User: The target is an EthD domain-containing protein from Actinomycetes.

Target sequence: MIKLVAVVRRKEDIGFEEFQHLWCEEHPQLVLQMPGVRRYSQNLAFEGRTRTWPLDGVAEVWFDDKRAVREAFASEAGAAATEHEKTFAGEVTWFLAEEIAYERGTEQ

Starting minibinder: SFADGLHNLTSAEAFRKVGELLQKLYASDDPAEQKELKKQMLQVVEAGAENLTGSFYSILEWAAEEAYEDAEKRNQ

Predicted structure:
Amino acid sequence: MIKLVAVVRRKEDIGFEEFQHLWCEEHPQLVLQMPGVRRYSQNLAFEGRTRTWPLDGVAEVWFDDKRAVREAFASEAGAAATEHEKTFAGEVTWFLAEEIAYERGTEQ
Amino acid sequence: SFADGLHNLTSAEAFRKVGELLQKLYASDDPAEQKELKKQMLQVVEAGAENLTGSFYSILEWAAEEAYEDAEKRNQ
């Protein structure tokens, strides 16, 4: 299983609340219609107060393999998700990753 | 020519077309056909470029290139 990681900066002409609505409330239903998507998560940067964050969010999409990624994006559902992305994203970069996760063990 | 048929594609039609070509490339055992299918996928992406975002354009390009590389390794 592999992960597509997308790093998102919102469009300059929209604020935090509009970005949150478009990205977190509208976009997931389009991503979840893409073939082969096993899991979808979003990491929404908190609205900044005293610190300017380097980005607005990170999306993570799980697939079985690299072929599944290609087939998902090269589809009509992929087109729909990408067209919606234009409503909130000023800049998006992406990479494929193997997830390496560490948890504290439970005592035996 | 293949390229001449691309001038009227909507974004959804272009994405579907790349997906169809991708499946044909996966099914092909002919190196000349595989190379032509990669070229056709990239032509579809290029024809739709004014309607594509940078992230999605690069994913479709990546998909075409990687599917062709997989086919080359399969032929060895």
């Amino acid at each position: 299983m592999i992960k597509l990681v997308a790093v998102v900066r919102r469009k300059e002409d929209i604020g935090f609340e509009e970005f949150q609505h478009l990205w977190c409330e509208e976009h997931p239903q389009l991503v979840l219609q893409m073939p082969g998507v096993r899991r979808y998560s979003q990491n929404l940067a908190f609205e900044g107060r005293t610190r300017t964050w380097p980005l607005d969010g990170v999306a993570e999409v799980w697939f079985d393999d690299k072929r599944a990624v290609r087939e998902a994006f090269a589809s009509e559902a992929g087109a729909a998700a990408t067209e919606h992305e234009k409503t909130f994203a000023g800049e998006v970069t992406w990479f494929l990753a193997e997830e390496i996760a560490y948890e504290r063990g439970t005592e035996q | 020519s293949f390229a001449d048929g691309l001038h009227n594609l909507t974004s959804a039609e272009a994405f579907r077309k790349v997906g169809e070509l991708l499946q044909k490339l996966y099914a092909s055992d002919d190196p000349a056909e595989q190379k032509e299918l990669k070229k056709q996928m990239l032509q579809v992406v290029e024809a739709g470029a004014e309607n594509l975002t940078g992230s999605f354009y690069s994913i479709l390009e990546w998909a075409a290139e990687e599917a062709y590389e997989d086919a080359e390794k399969r032929n060895q």

Model: All structures and changes in binding here are computed predictions, not experimental observations.

User: What does Y to L at binder position 26 do?

Model: It makes a poorer predicted binder. In helix 1, Y26 rests against target R67 and E71 and hydrogen-bonds to R70. Leucine only grazes R70, probably lacking the ring's reach. The start remains the incumbent.

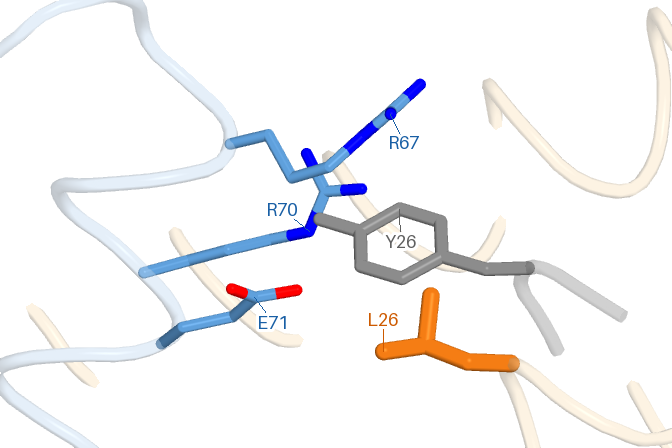
Y to L at position 26, old side chain gray and new orange, with target R67, R70 and E71 in blue. Here and below, any dashes link polar atoms that lie close in one sampled model; the discussion ignores those that don't recur across predictions.

User: What about G to I at position 19, Y to W at 26 and D to Q at 70 together?

Model: This variant is a far poorer predicted binder. It has no reliable placement on the target, so its contacts are unknown. Crowding near target A74 or losing the salt bridge to target R70 could contribute, but no single edit can be blamed.

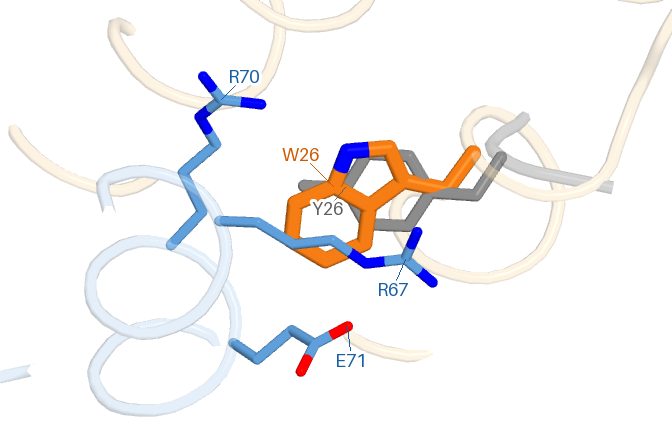
Y to W at position 26, overlaid on the earlier pose, with target R67, R70 and E71.

User: And E to S at position 66?

Model: A far better predicted binder results, and it becomes the incumbent. In helix 3, glutamate merely lies against target R70, whereas serine makes both side-chain and backbone hydrogen bonds with it. Binder A67 also meets that arginine, and binder D70 gains a salt bridge to target K66. The shorter side chain may let the helix settle closer.

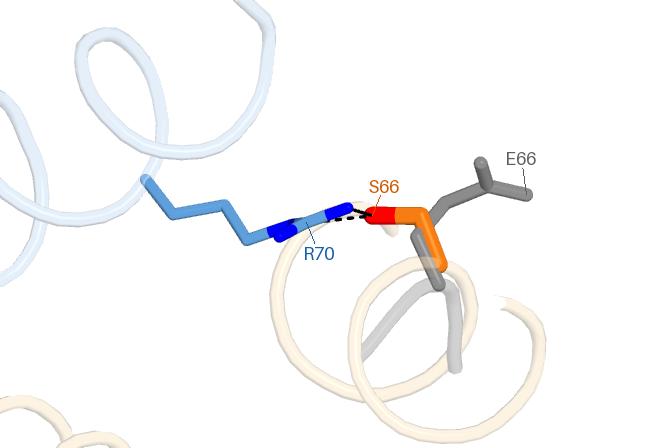
E to S at position 66, with target R70.

User: How do S to N at position 11, F to D at 56 and L to R at 60 fare?

Model: Together they give a much poorer predicted binder, with no dependable pose. In the incumbent, S11 hydrogen-bonds to target E83, while F56 and L60 cover a patch including target F73 and A74. Charges there are plausibly costly to bury, though the edits are not separated.

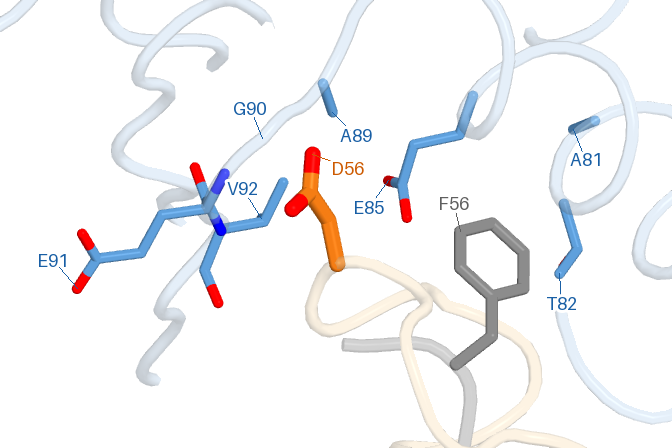
F to D at position 56, overlaid on the earlier pose, with target residues including A81, T82, E85 and V92.

User: What about N to E at position 51?

Model: It is an equally good predicted binder, roughly, and the incumbent stays. Either helix 2 residue only brushes target K86, so the added charge forms no steady salt bridge.

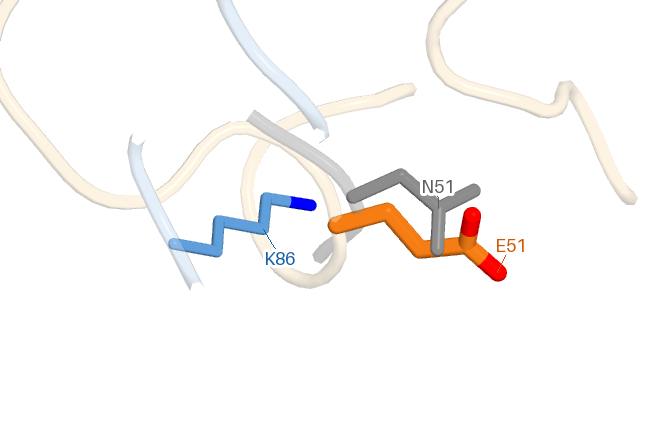
N to E at position 51, with target K86.

User: And F to A at position 56?

Model: That is a better predicted binder and the new incumbent. The helix 3 phenylalanine contacts target F73, G78, A81, T82 and E85, while alanine hardly reaches T82. Polar links to target E83 and E76 also disappear. These losses do not explain the gain; perhaps the ring is too bulky for a relaxed fit.

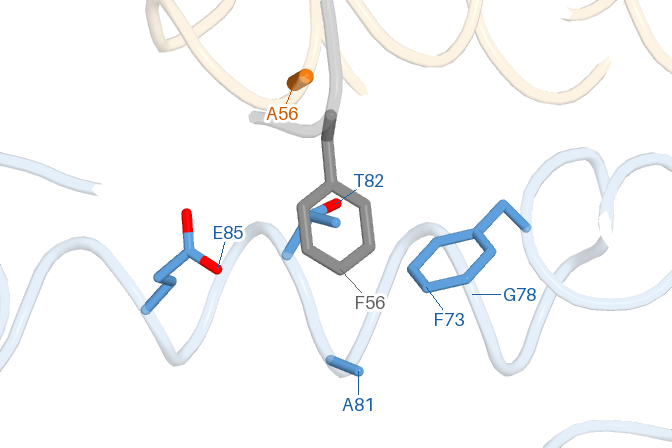
F to A at position 56, with target F73, G78, A81, T82 and E85.

User: What does Q to K at position 23 do?

Model: It yields a comparable predicted binder and is not kept. This helix 1 glutamine only skims target E71, and lysine finds no lasting partner despite its complementary charge.

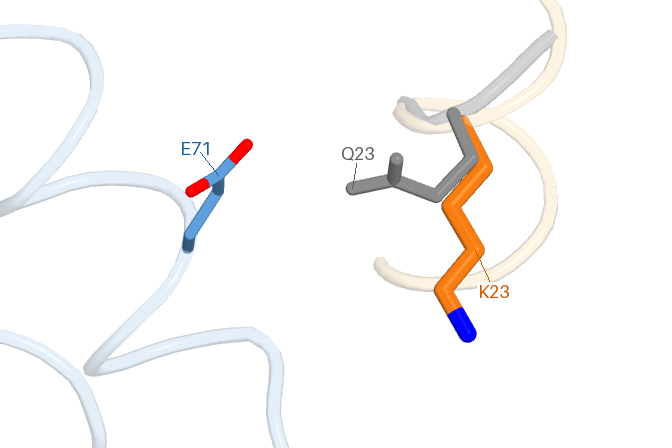
Q to K at position 23, with target E71.

User: And I to Y at position 59?

Model: The variant is a poorer predicted binder. From helix 3, I59 nestles against target F73 and W94. Tyrosine keeps both and adds T82, so lost contacts are not the explanation. This aromatic patch may prefer a compact, nonpolar partner, and isoleucine stays.

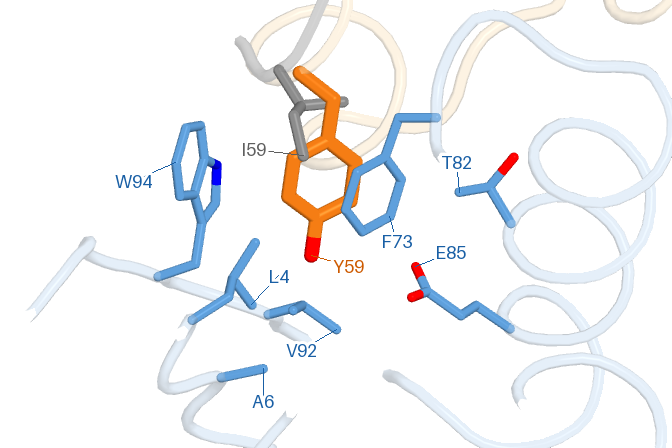
I to Y at position 59, with target residues including F73, T82 and W94.

User: How about L to F at position 22?

Model: It too is a poorer predicted binder. The helix 1 ring keeps leucine's contact with target R70 and adds A74, but binder L60 leaves target A74, and binder D70 loses its bridge to target K66. Extra bulk may displace helix 3.

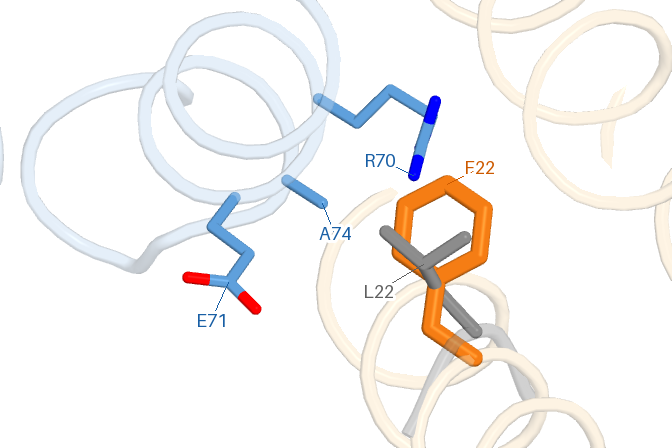
L to F at position 22, with target R70, E71 and A74.

User: What about F to Y at position 15, G to D at 19 and L to V at 22?

Model: These helix 1 edits make a far poorer predicted binder. Y15 hydrogen-bonds to target T82, which F15 simply leans on. D19 presses against target A74, and V22 loses leucine's hold on target R70. A carboxylate against a methyl group and a gap beside the arginine could both hurt, but neither is isolated.

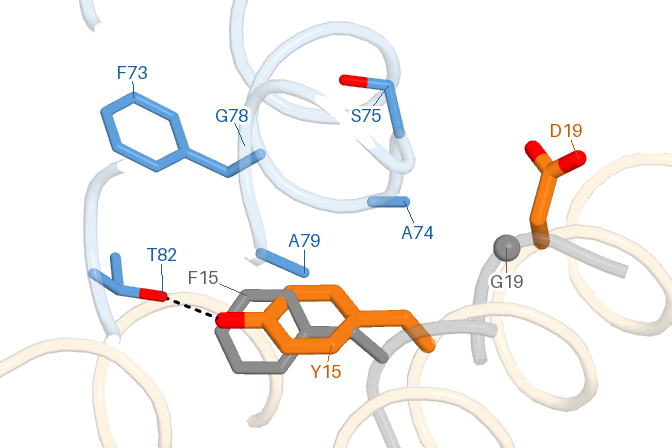
F to Y at position 15 and G to D at 19, with target residues including F73, A74, A79 and T82.

User: And D to E at position 70?

Model: The result is a similar predicted binder, so aspartate stays. This helix 3 glutamate keeps the salt bridge to target R70 but not K66, suggesting that the latter is dispensable.

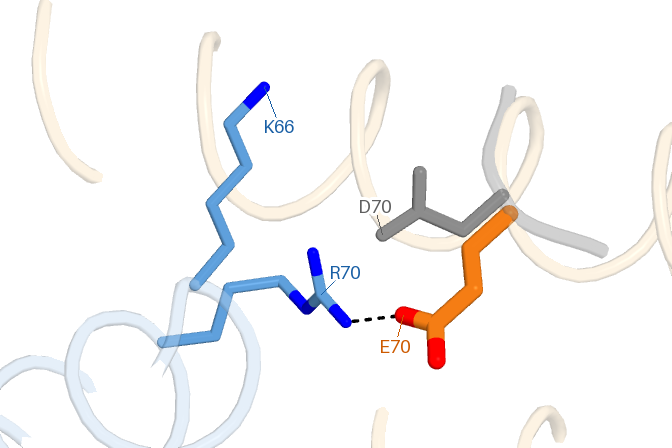
D to E at position 70, with target K66 and R70.

User: What does S to A at position 66 do?

Model: It leaves a far poorer predicted binder. Alanine touches target R70 but lacks serine's hydrogen bond. Binder A67 also loses that arginine, and binder D70 loses target K66. Smallness alone seems insufficient: the hydroxyl probably anchors this stretch of helix.

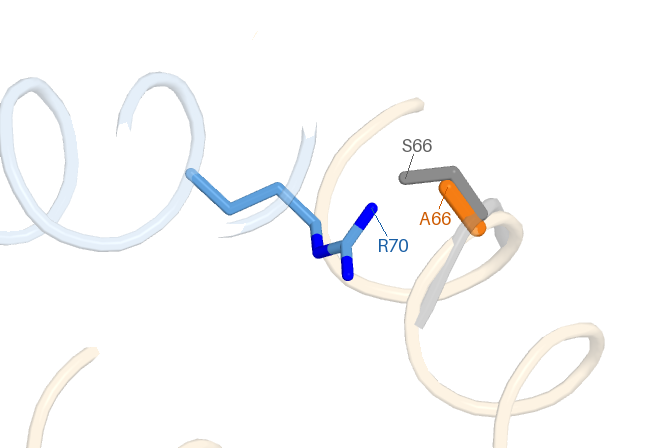
S to A at position 66, with target R70.

User: How about F to A at position 15, G to A at 48 and E to K at 61?

Model: This is a better predicted binder, and all three edits enter the incumbent. F15 covers target F73, G78, A79 and T82, whereas A15 sits against A74 and S75. Binder S11 regains its hydrogen bond to target E83. Positions 48 and 61 make no lasting target contact before or after, though alanine may stabilize helix 2. The credit cannot be divided.

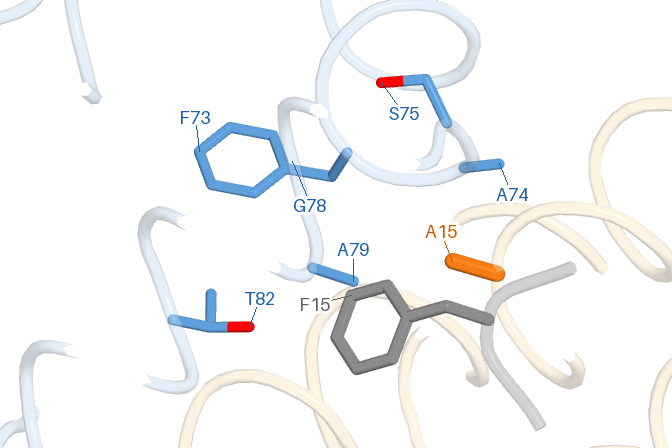
F to A at position 15, with target F73, A74, S75, G78, A79 and T82.

User: And Q to H at position 23?

Model: As a predicted binder it is about level, and is not kept. In this incumbent Q23 hydrogen-bonds to target E71. Histidine scarcely reaches that glutamate, and binder Y26 loses it too, so E71 appears to contribute little.

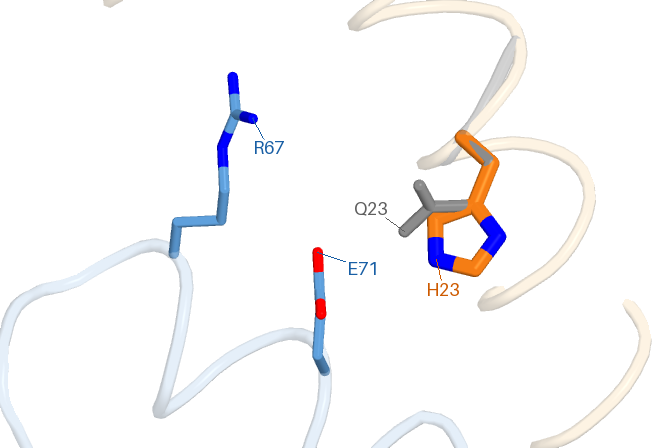
Q to H at position 23, with target R67 and E71.

User: What about R to L at position 16, Y to F at 26 and S to A at 55?

Model: They give neither a better nor a poorer predicted binder, and the incumbent stands. The salt bridge to target E76 and hydrogen bonds to target R70 and E85 vanish, while packing against target E76, R67 and V92 persists. Packing may matter most at these positions, although opposing effects could cancel.

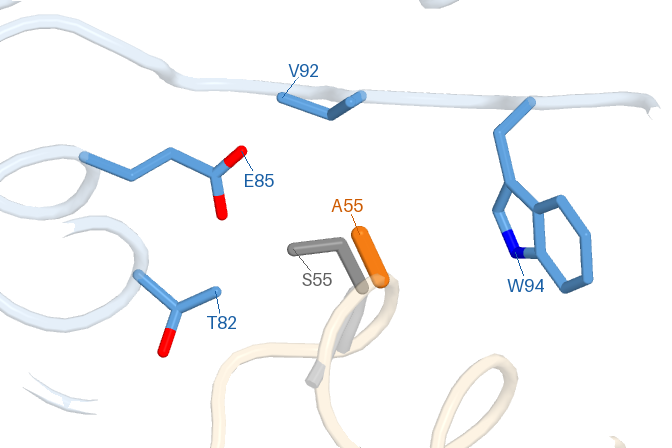
S to A at position 55, with target T82, E85, V92 and W94.

User: And A to V at position 12?

Model: It makes a similar predicted binder and is not carried forward. From helix 1, valine settles against target E76 and A79, which alanine only grazes, but the extra contact brings no evident benefit.

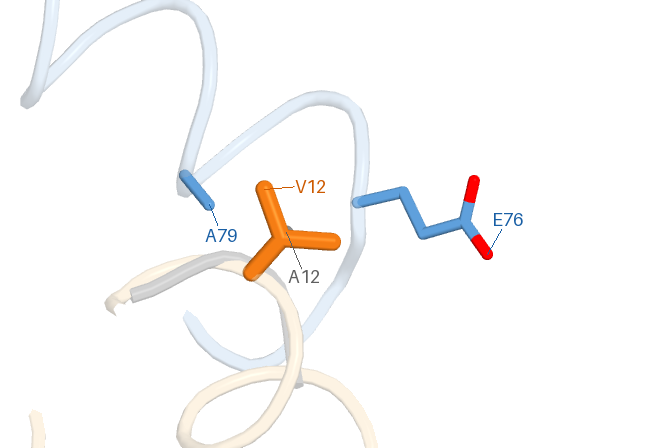
A to V at position 12, with target E76 and A79.

User: What does S to H at position 11 do?

Model: The variant is a comparable predicted binder, so serine stays. Histidine retains the hydrogen bond to target E83, adds one to T82 and reaches A79. Binder A56 meanwhile loses target T82, possibly offsetting the gains.

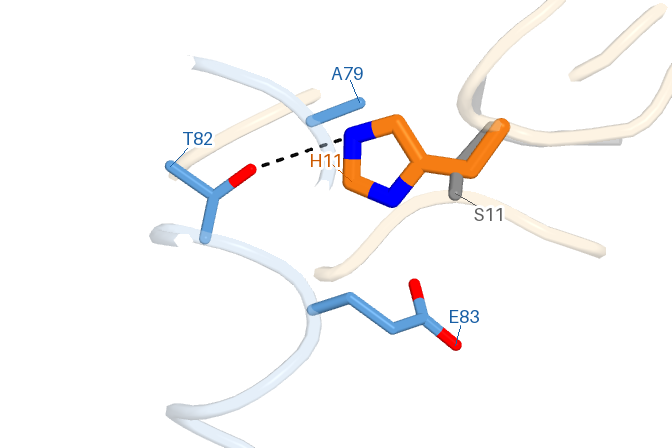
S to H at position 11, with target A79, T82 and E83.

User: Which design ranks best overall?

Model: The incumbent, a far better predicted binder than the start, with a confidently modelled interface. It carries F to A at position 15, G to A at 48, F to A at 56, E to K at 61 and E to S at 66.

Final sequence: SFADGLHNLTSAEAARKVGELLQKLYASDDPAEQKELKKQMLQVVEAAAENLTGSAYSILKWAAESAYEDAEKRNQ

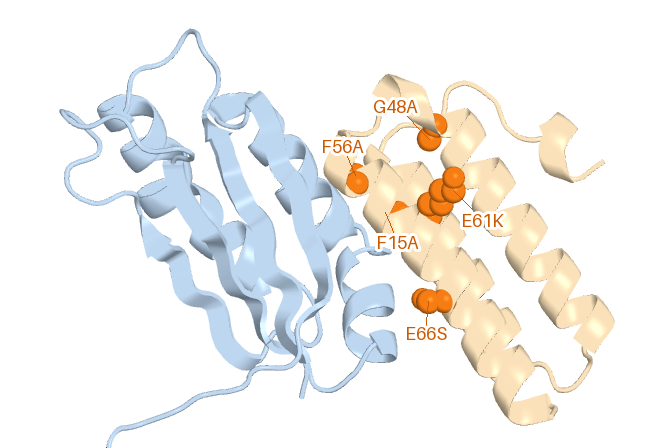
The final complex, target pale blue and binder pale orange, with side chains that differ from the start as orange spheres.

User: What does this target want from a binder?

Model: The predictions favor surrounding target R70: above all with serine at binder position 66, supported by leucine at 22, a tyrosine or perhaps phenylalanine ring at 26, and either acidic residue at 70. Against target F73 and W94, they favor isoleucine at 59 over tyrosine. Binder W62 spans target K66, V69, R70, W94 and L96, though no variant tests it. Alanine is favored at 56, and possibly at 15, where it arrives with other edits.

Binder positions 11, 12, 23 and 51 tolerate the edits tried. The predictions argue against losing the hydroxyl at 66, placing aromatic rings at 22 or 59 and, judging only from combined edits, introducing charge near target F73 and A74.